Replacements in a nanobody designed against an acyl carrier protein

The starting design was a nanobody (VHH) modelled against a largely helical face of an acyl carrier protein from Flavobacteriaceae, which it met mainly through CDR2 and nearby framework residues. All structures and binding effects here came from computation, not measurement.

Target sequence: MEESIIKHIEQELANEEIEDGLELTDDLLGSGILDSLGMMKLISFIEEAYSIQVAPEEMVIENFMTVESICKYINSKV

Starting nanobody: QVQLVESGGGLVQVGGSLRLSCVVSGSVSSLDPIGWYRQAPGKRREMVADILSDRYILYAGSVKGRFTISRDNAKKTSYLQMNNVKPEDTGVYYCRLQLSGDYWGQGTQVTVSS

In silico complex, binder last:
């Protein structure tokens, strides 16, 4: 799960190439790895790849801030 | 040239309400994404609420259920409705528009007092 999400971010969404790899705890939006459009695309990718729907009440940055948070969120839905 | 002007800041009592406005001027085709960030003294600027698209509206967990972001595309304006404010909501609030560029307003001060 973590590796698949990291790969997608690095290859498809990141604004710039990530030299040392993405850490599980990197703040995706706060560090500038993703802009708001990139975050939208990431949430859309997660919904499709894991067959989940993010409810409006679950649309909080804490669920999507890091790869670690995203994986915990997905595991709570499956 | 795109300019963002925030207004509506000021002094508000704990538990009170305040509505911030961000008027976007210049040649813009859309207000997506548009969001609100805040910065308390000595702290990093943090995301408060962001309209990523009509379907995806993202909030900081600390404001969820208390703050509501909205926009009026006809008026080129975004609003942040702040309800049940707390002392930790004190800070300078900035609007941000991310289109082909990254645009910030100059900020509006919100001070929560007991």
């Amino acid at each position: 799960m973590e590796e698949s999400i990291i790969k997608h971010i690095e290859q498809e969404l990141a604004n710039e190439e990530i030299e040392d790899g993405l850490e599980l705890t990197d703040d995706l939006l706060g560090s500038g790895i993703l802009d708001s459009l990139g975050m939208m695309k990431l949430i859309s990718f997660i919904e499709e790849a894991y067959s989940i729907q993010v409810a409006p009440e679950e649309m909080v940055i804490e669920n999507f801030m890091t790869v670690e948070s995203i994986c915990k969120y997905i595991n709570s839905k499956v | 040239q795109v300019q963002l002007v925030e207004s509506g800041g000021g002094l508000v009592q704990v538990g009170g309400s305040l509505r911030l406005s961000c008027v976007v001027s210049g040649s813009v085709s859309s207000l997506d994404p548009i969001g609100w960030y805040r910065q308390a003294p000595g702290k990093r600027r943090e995301m408060v609420a962001d309209i990523l698209s009509d379907r995806y509206i993202l909030y900081a967990g600390s404001v969820k259920g208390r703050f509501t972001i909205s926009r009026d595309n006809a008026k080129k304006t975004s609003y942040l409705q702040m309800n049940n404010v707390k002392p930790e909501d004190t800070g300078v609030y900035y609007c941000r528009l991310q289109l082909s560029g990254d645009y910030w307003g100059q900020g509006t001060q919100v001070t929560v007092s007991s």

Numbering runs sequentially along each chain and follows no antibody scheme. At one end of the site, the binder's Pro33 (CDR1), Asp50 and Leu52 (CDR2) and Gln98 (CDR3) surrounded target Ser36. Further along CDR2, Arg55 and Tyr56 reached target Glu47, while the binder's Leu58 and Tyr59 lay along target Met59 to Ile61. From the framework, Met47 touched target Ile61, Gly61 hydrogen-bonded to target Glu62, and Lys64 to the backbone of target Pro56. Each trial made replacements in the best binder so far, called the parent, and was compared with it.

Trial 1 made P33T and L58S. Pro33 had rested on target Ser36, and Leu58 on target Met59, Val60 and Ile61. If both were made, binding was predicted to be far poorer. No reliable pose emerged. Serine probably gave up useful hydrophobic packing, though neither replacement was tested alone.

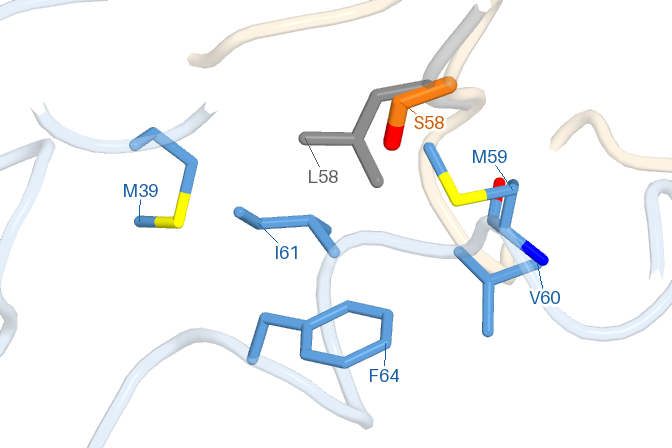
L58S, with the variant laid onto the parent's pose, showing the old side chain in gray, the new in orange, and target Met39, Met59, Val60, Ile61 and Phe64 in blue. Here and below, any dashes link polar atoms that lie close in one sampled model; the text goes by what most predictions agree on, which may be fewer bonds.

Trial 2 made L52I, R55T and Y56I. Leu52 had touched target Ser36, Met39 and Met40. Arg55 had formed a salt bridge with target Glu47, to which Tyr56 hydrogen-bonded while lying along the same helix. With these installed, the nanobody was predicted to be an inferior binder. It could not be placed confidently, but removing both partners of the glutamate plausibly hurt.

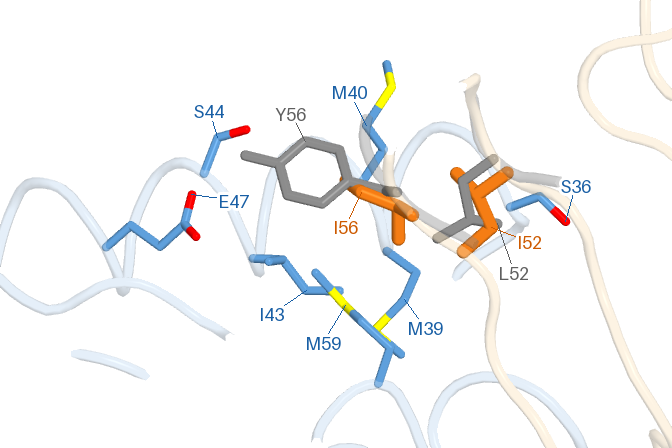
Y56I and L52I with target Ser36, Met39, Met40, Ile43, Ser44, Glu47 and Met59.

Trial 3 made P33F, I57P and Q98E. Pro33 had touched target Ser36, Gln98 had hydrogen-bonded to it, and Ile57 had grazed target Met59. Once these were in the sequence, predicted affinity was higher, and this became the parent. Phe33 covered target Ser36, Leu37 and Met40, while Glu98 hydrogen-bonded to the serine's side chain and backbone despite the like charge of target Asp35 nearby. Pro57 remained peripheral, Arg55 gained a hydrogen bond to target Ser44, and Tyr56 moved to target Pro56. The broader ring packing and added hydrogen bonds may each have helped.

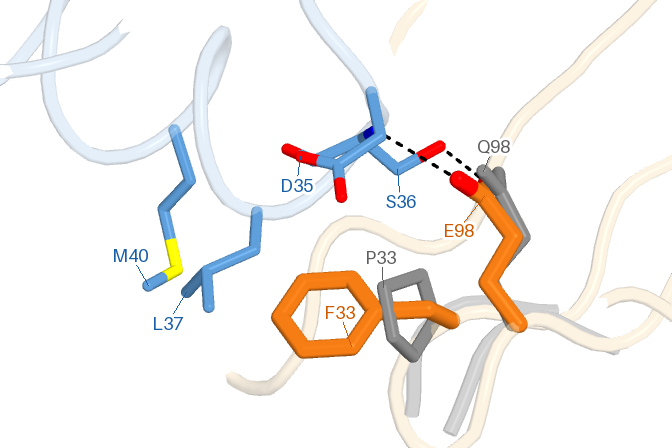
Q98E and P33F with target Asp35, Ser36, Leu37 and Met40.

Trial 4 made D50Y and Y59F. Asp50 had hydrogen-bonded to target Ser36, and Tyr59 had paired backbone to backbone with target Met59 and Ile61. The computed consequence was weakened binding. Phe59 kept the pairing, while Tyr50 lay against target Ser36 and Phe33 lost that contact, suggesting crowding around the serine.

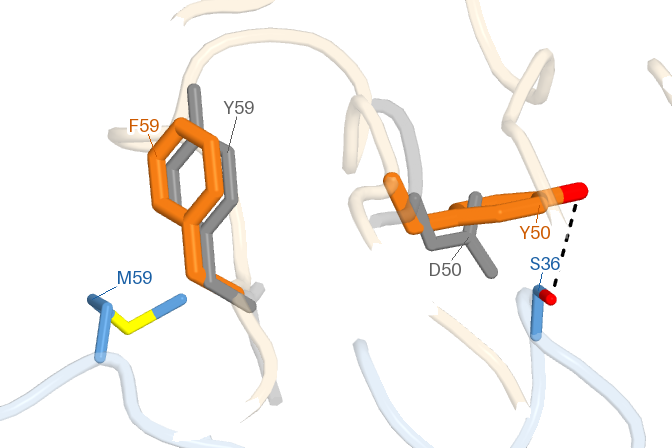
Y59F and D50Y with target Ser36 and Met59.

Trial 5 made P57I and E98Y. Pro57 had brushed target Met59, and Glu98 had held target Ser36. Should the binder carry both, its affinity was expected to fall. Ile57 stayed marginal, and Tyr98 hydrogen-bonded to target Asp35 instead of the serine, perhaps a poor exchange even with the like charge gone.

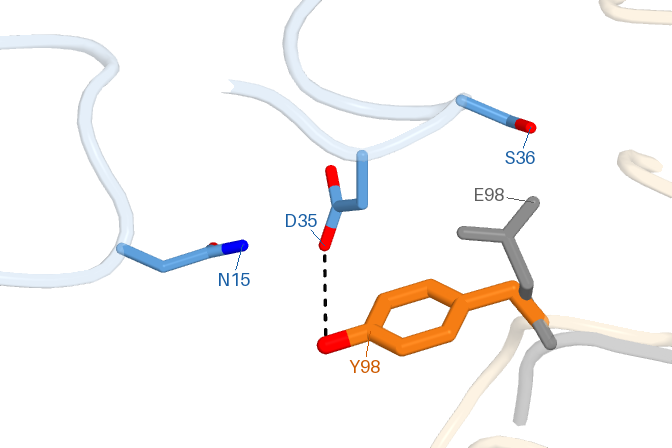
E98Y with target Asn15, Asp35 and Ser36.

Trial 6 made F33P, Y56F and E98Q. Phe33 had spanned target Ser36, Leu37 and Met40, Glu98 had bonded to that serine, and Tyr56 had touched target Pro56. On this target, the set was a probable impairment. Gln98 kept the hydrogen bonds, but Pro33 reached only the serine and Phe56 merely skimmed target Met59, so lost packing seemed the likelier cause.

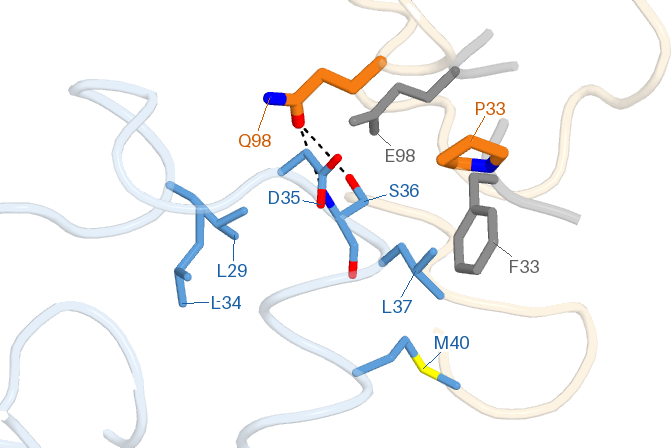
E98Q and F33P with target Leu29, Leu34, Asp35, Ser36, Leu37 and Met40.

Trial 7 made R55I. The arginine had engaged target Ile43, Ser44 and Glu47 through packing, a hydrogen bond and a salt bridge, respectively. If it was replaced this way, modelled binding was poorer. Ile55 found no lasting contact, presumably lacking the reach and positive charge that suited this helix.

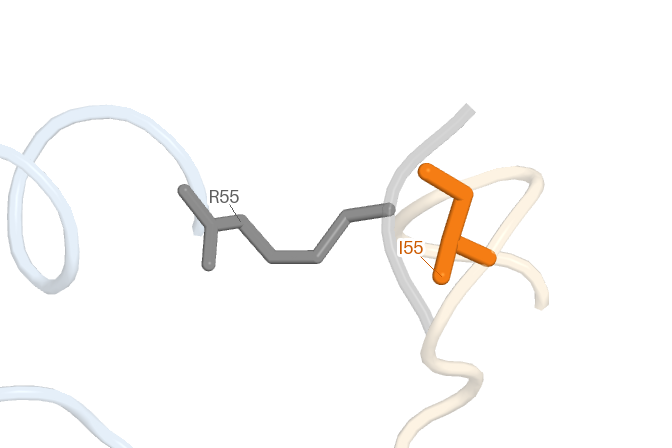
R55I, with the old binder laid onto the new pose and no target residue near enough to draw.

Trial 8 made P57L and L58R. Pro57 had grazed target Met59, and Leu58 had nestled against target Met59, Val60 and Ile61. With these installed, the design was predicted to be a far inferior binder. No dependable pose was found, but putting a charge into a hydrophobic patch was a plausible cause.

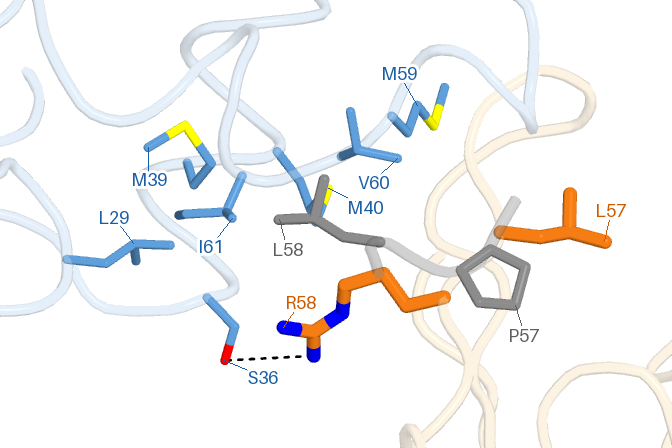
L58R and P57L with target Leu29, Ser36, Met39, Met40, Met59, Val60 and Ile61.

Trial 9 made L52K, where the leucine had touched target Ser36. Once lysine was in the sequence, computed affinity was lower. Lys52 made no stable contact, and Phe33 also lost the serine. The compact, nonpolar leucine may have supported the packing around it.

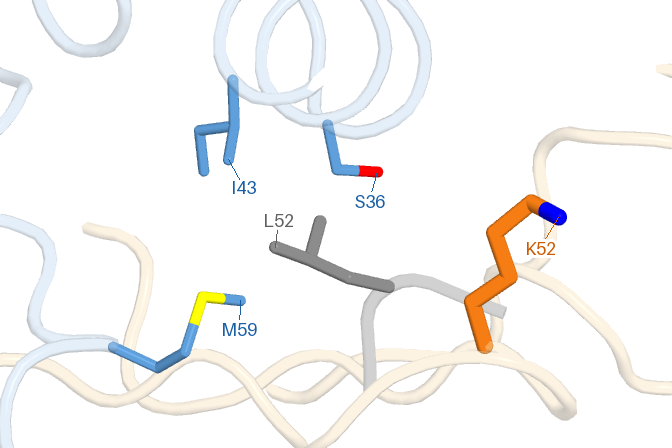
L52K with target Ser36, Ile43 and Met59.

Trial 10 made P57I and L58F. Pro57 had lain at the edge of target Met59, and Leu58 against target Met59, Val60 and Ile61. The predicted consequence was weakened binding. Phe58 kept those contacts and added target Met39, Ile43 and Phe64, but Arg55 lost its bond to target Ser44. Either the ring or the loss of proline could have shifted CDR2.

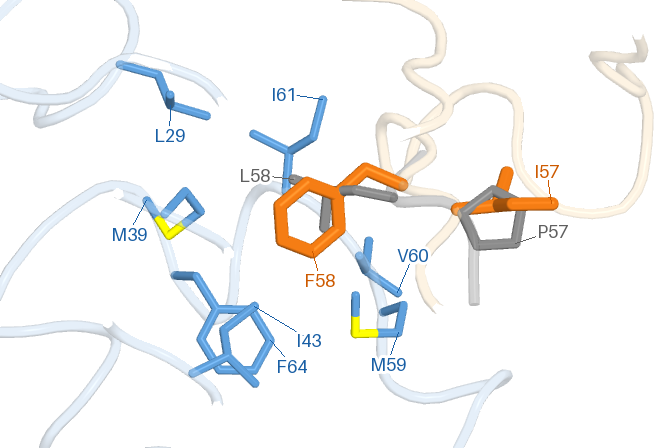
L58F and P57I with target Leu29, Met39, Ile43, Met59, Val60, Ile61 and Phe64.

Trial 11 made D50Q, where the aspartate had hydrogen-bonded to target Ser36. Should the binder carry it, affinity was expected to rise, and this became the parent. Gln50 kept the bond and also packed against the serine, although Arg55 let go of target Ser44. A longer, neutral side chain probably fitted better, and it removed a negative charge facing an acidic protein.

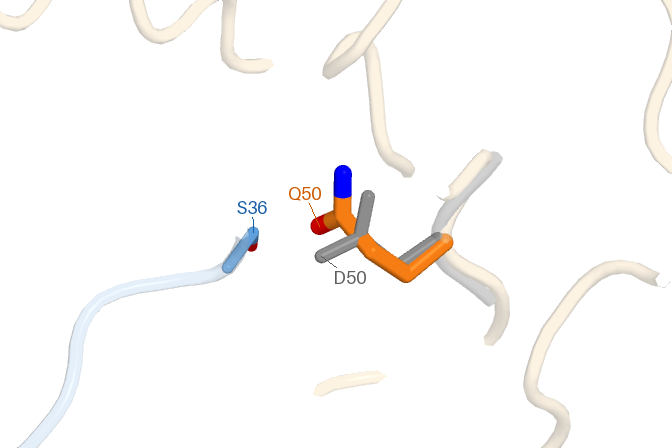
D50Q with target Ser36.

Trial 12 made Q50F, L52M and Y59P. Gln50 had contacted target Ser36, Leu52 target Ser36 and Met40, and Tyr59 the backbone of target Met59 and Ile61. On this target, the prediction was severe impairment. The pose was uncertain. Proline lacks an amide hydrogen and may have broken the backbone pairing, though the other replacements could have contributed.

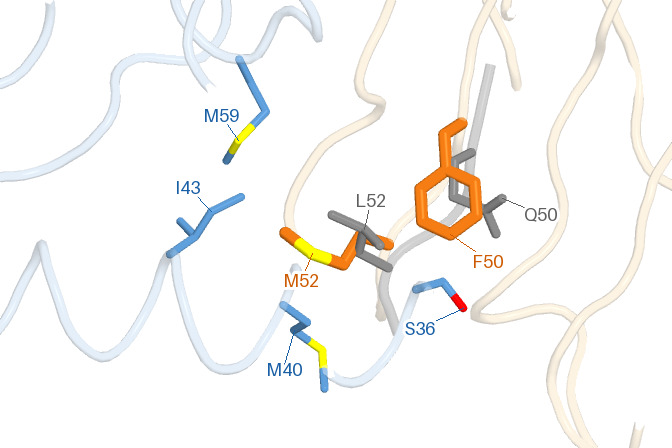
L52M and Q50F with target Ser36, Met40, Ile43 and Met59.

Trial 13 made F33I, where the ring had covered target Ser36, Leu37 and Met40. If this was made, binding was expected to be far poorer. Ile33 missed the serine, Leu52 came away from target Ser36 and Met40, and Leu58 from target Phe64. New hydrogen bonds to the serine from binder Tyr37 and Gln50 did not compensate. The ring apparently helped seat the wider interface.

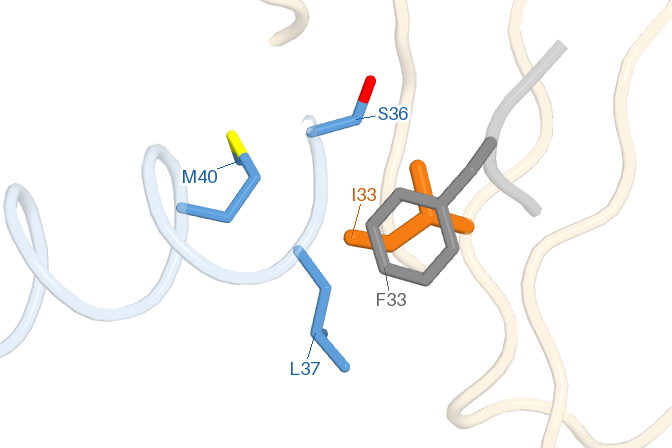
F33I with target Ser36, Leu37 and Met40.

Trial 14 made L52Y and Y59W. Leu52 had touched target Ser36 and Met40, and Tyr59 had paired with target Met59 and Ile61. With both installed, the nanobody was modelled as an inferior binder. Trp59 kept the pairing and Tyr52 added target Met39, but binder Met47 lost target Leu29. Extra bulk may have disturbed the fit.

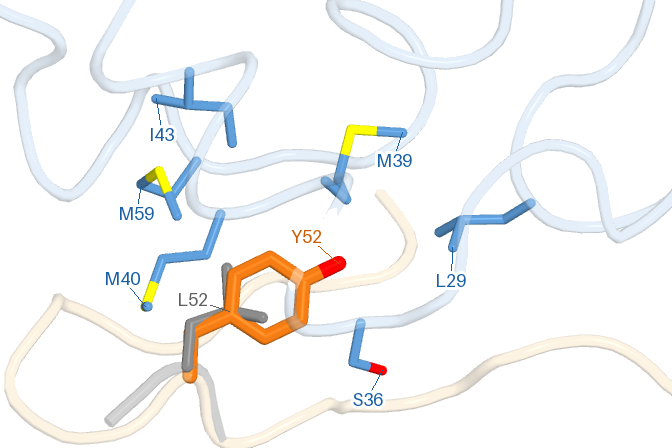
L52Y with target Leu29, Ser36, Met39, Met40, Ile43 and Met59.

Trial 15 made L52F, Y56F and E98R. Leu52 had rested on target Ser36 and Met40, Tyr56 on target Pro56, and Glu98 had bonded to the serine. Once these were in the sequence, predicted affinity was much lower. Phe52 added target Met39 and Met59, and Phe56 kept its contact, but Arg98 only leaned on target Asp35. As in trial 5, abandoning the serine may have outweighed relief of the like charge.

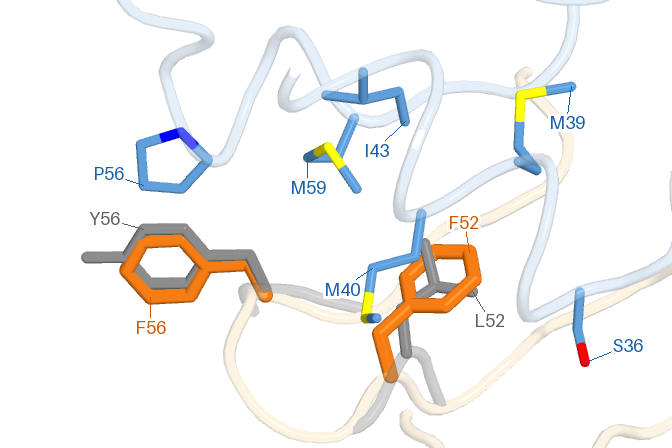
L52F and Y56F with target Ser36, Met39, Met40, Ile43, Pro56 and Met59.

Trial 16 made D32N and S53G. Asp32 in CDR1 had made no lasting contact, and Ser53 in CDR2 had only brushed target Met40. The computed consequence was strengthened binding, and this became the parent. Neither new residue gained contacts, but Arg55 regained target Ser44 and reached target Met59. Reduced negative charge or a more accommodating loop might have helped; the direct contacts offered no explanation.

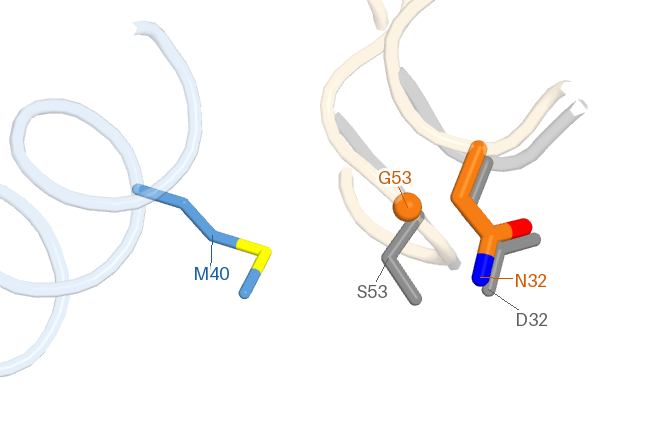
S53G and D32N with target Met40.

Trial 17 made L52N, Y56I and Y59I. Leu52 had touched target Ser36 and Met40, Tyr56 target Pro56, and Tyr59 the target backbone. Should the binder carry all three, its affinity was expected to fall steeply. Ile59 kept the pairing and Ile56 added target Met59, but Asn52 lost the serine, and Arg55 no longer lay against target Ile43 and Met59. Looser CDR2 packing was a possible cause.

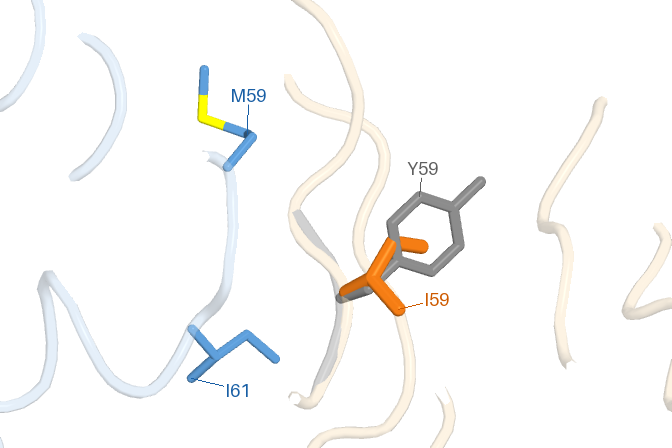
Y59I with target Met59 and Ile61.

Trial 18 made F33L and P57I. Phe33 had covered target Ser36, Leu37 and Met40, and Pro57 had skimmed target Met59. On this target, the pair was a predicted impairment. Leu33 fell short of target Met40, and Tyr56 moved onto that helix while Arg55 lost much of its hold. Tyr56 had moved similarly in trial 5, so losing the proline may have mattered alongside losing the ring.

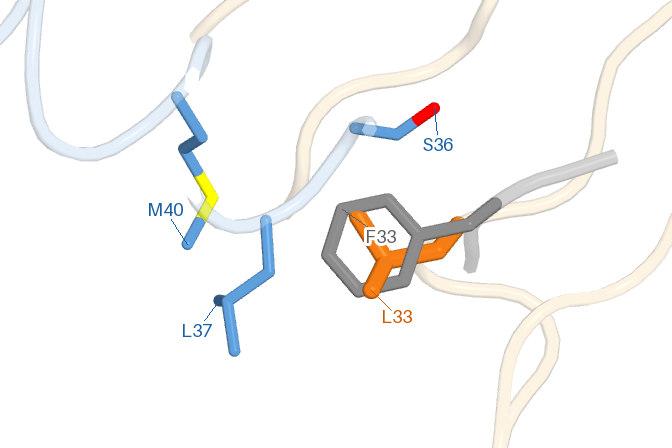
F33L with target Ser36, Leu37 and Met40.

Trial 19 made Q50L. In this parent, Gln50 had touched target Ser36 without a hydrogen bond. If leucine took its place, binding was predicted to be comparable, and the parent was kept. Leu50 made the same contact, though binder Met47 lost target Leu29. Moderate size and lack of charge apparently mattered more here than hydrogen bonding.

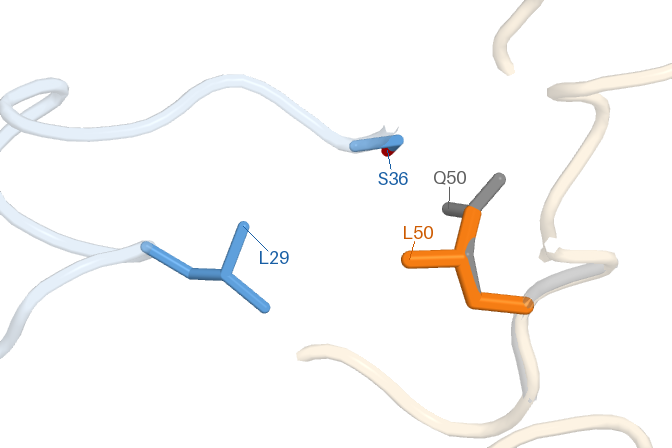
Q50L with target Leu29 and Ser36.

The best design came from trial 16 and carried D32N, P33F, D50Q, S53G, I57P and Q98E. It was predicted to bind far better than the start, with moderate confidence in its modelled interface.

Final nanobody: QVQLVESGGGLVQVGGSLRLSCVVSGSVSSLNFIGWYRQAPGKRREMVAQILGDRYPLYAGSVKGRFTISRDNAKKTSYLQMNNVKPEDTGVYYCRLELSGDYWGQGTQVTVSS

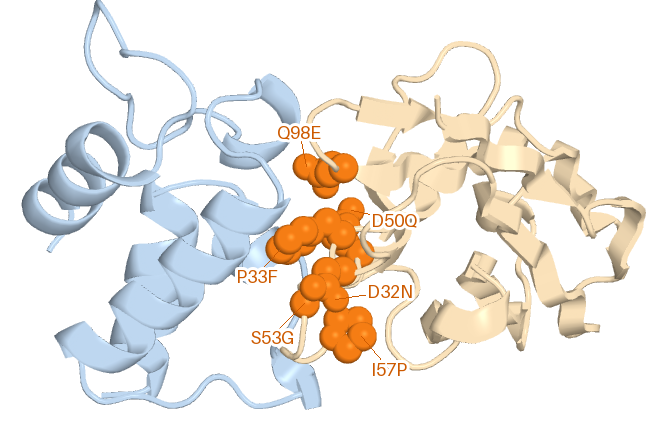
The whole final complex, with the target pale blue, the binder pale orange, and side chains that differ from the start as orange spheres.

The predictions favored a binder that enclosed target Ser36, with phenylalanine at binder position 33 extending over target Leu37 and Met40. Around it, the binder did best with a medium, uncharged side chain at 50, leucine at 52, and a residue such as glutamate at 98 hydrogen-bonding to the serine. They also favored binder Arg55 opposite target Glu47, binder Leu58 on the hydrophobic patch from target Met59 to Phe64, and a backbone at binder position 59 able to pair with the target's. The binder's Asn32, Gly53 and Pro57 accompanied gains but were never tested alone.

The clearest things to avoid in the binder were isoleucine at 33 or 55 and lysine at 52. Combined replacements also argued, less directly, against polar or charged residues at 58, proline at 59, tyrosine or arginine at 98, and aromatic rings at 50, 52 or 58, even where a ring touched more of the target.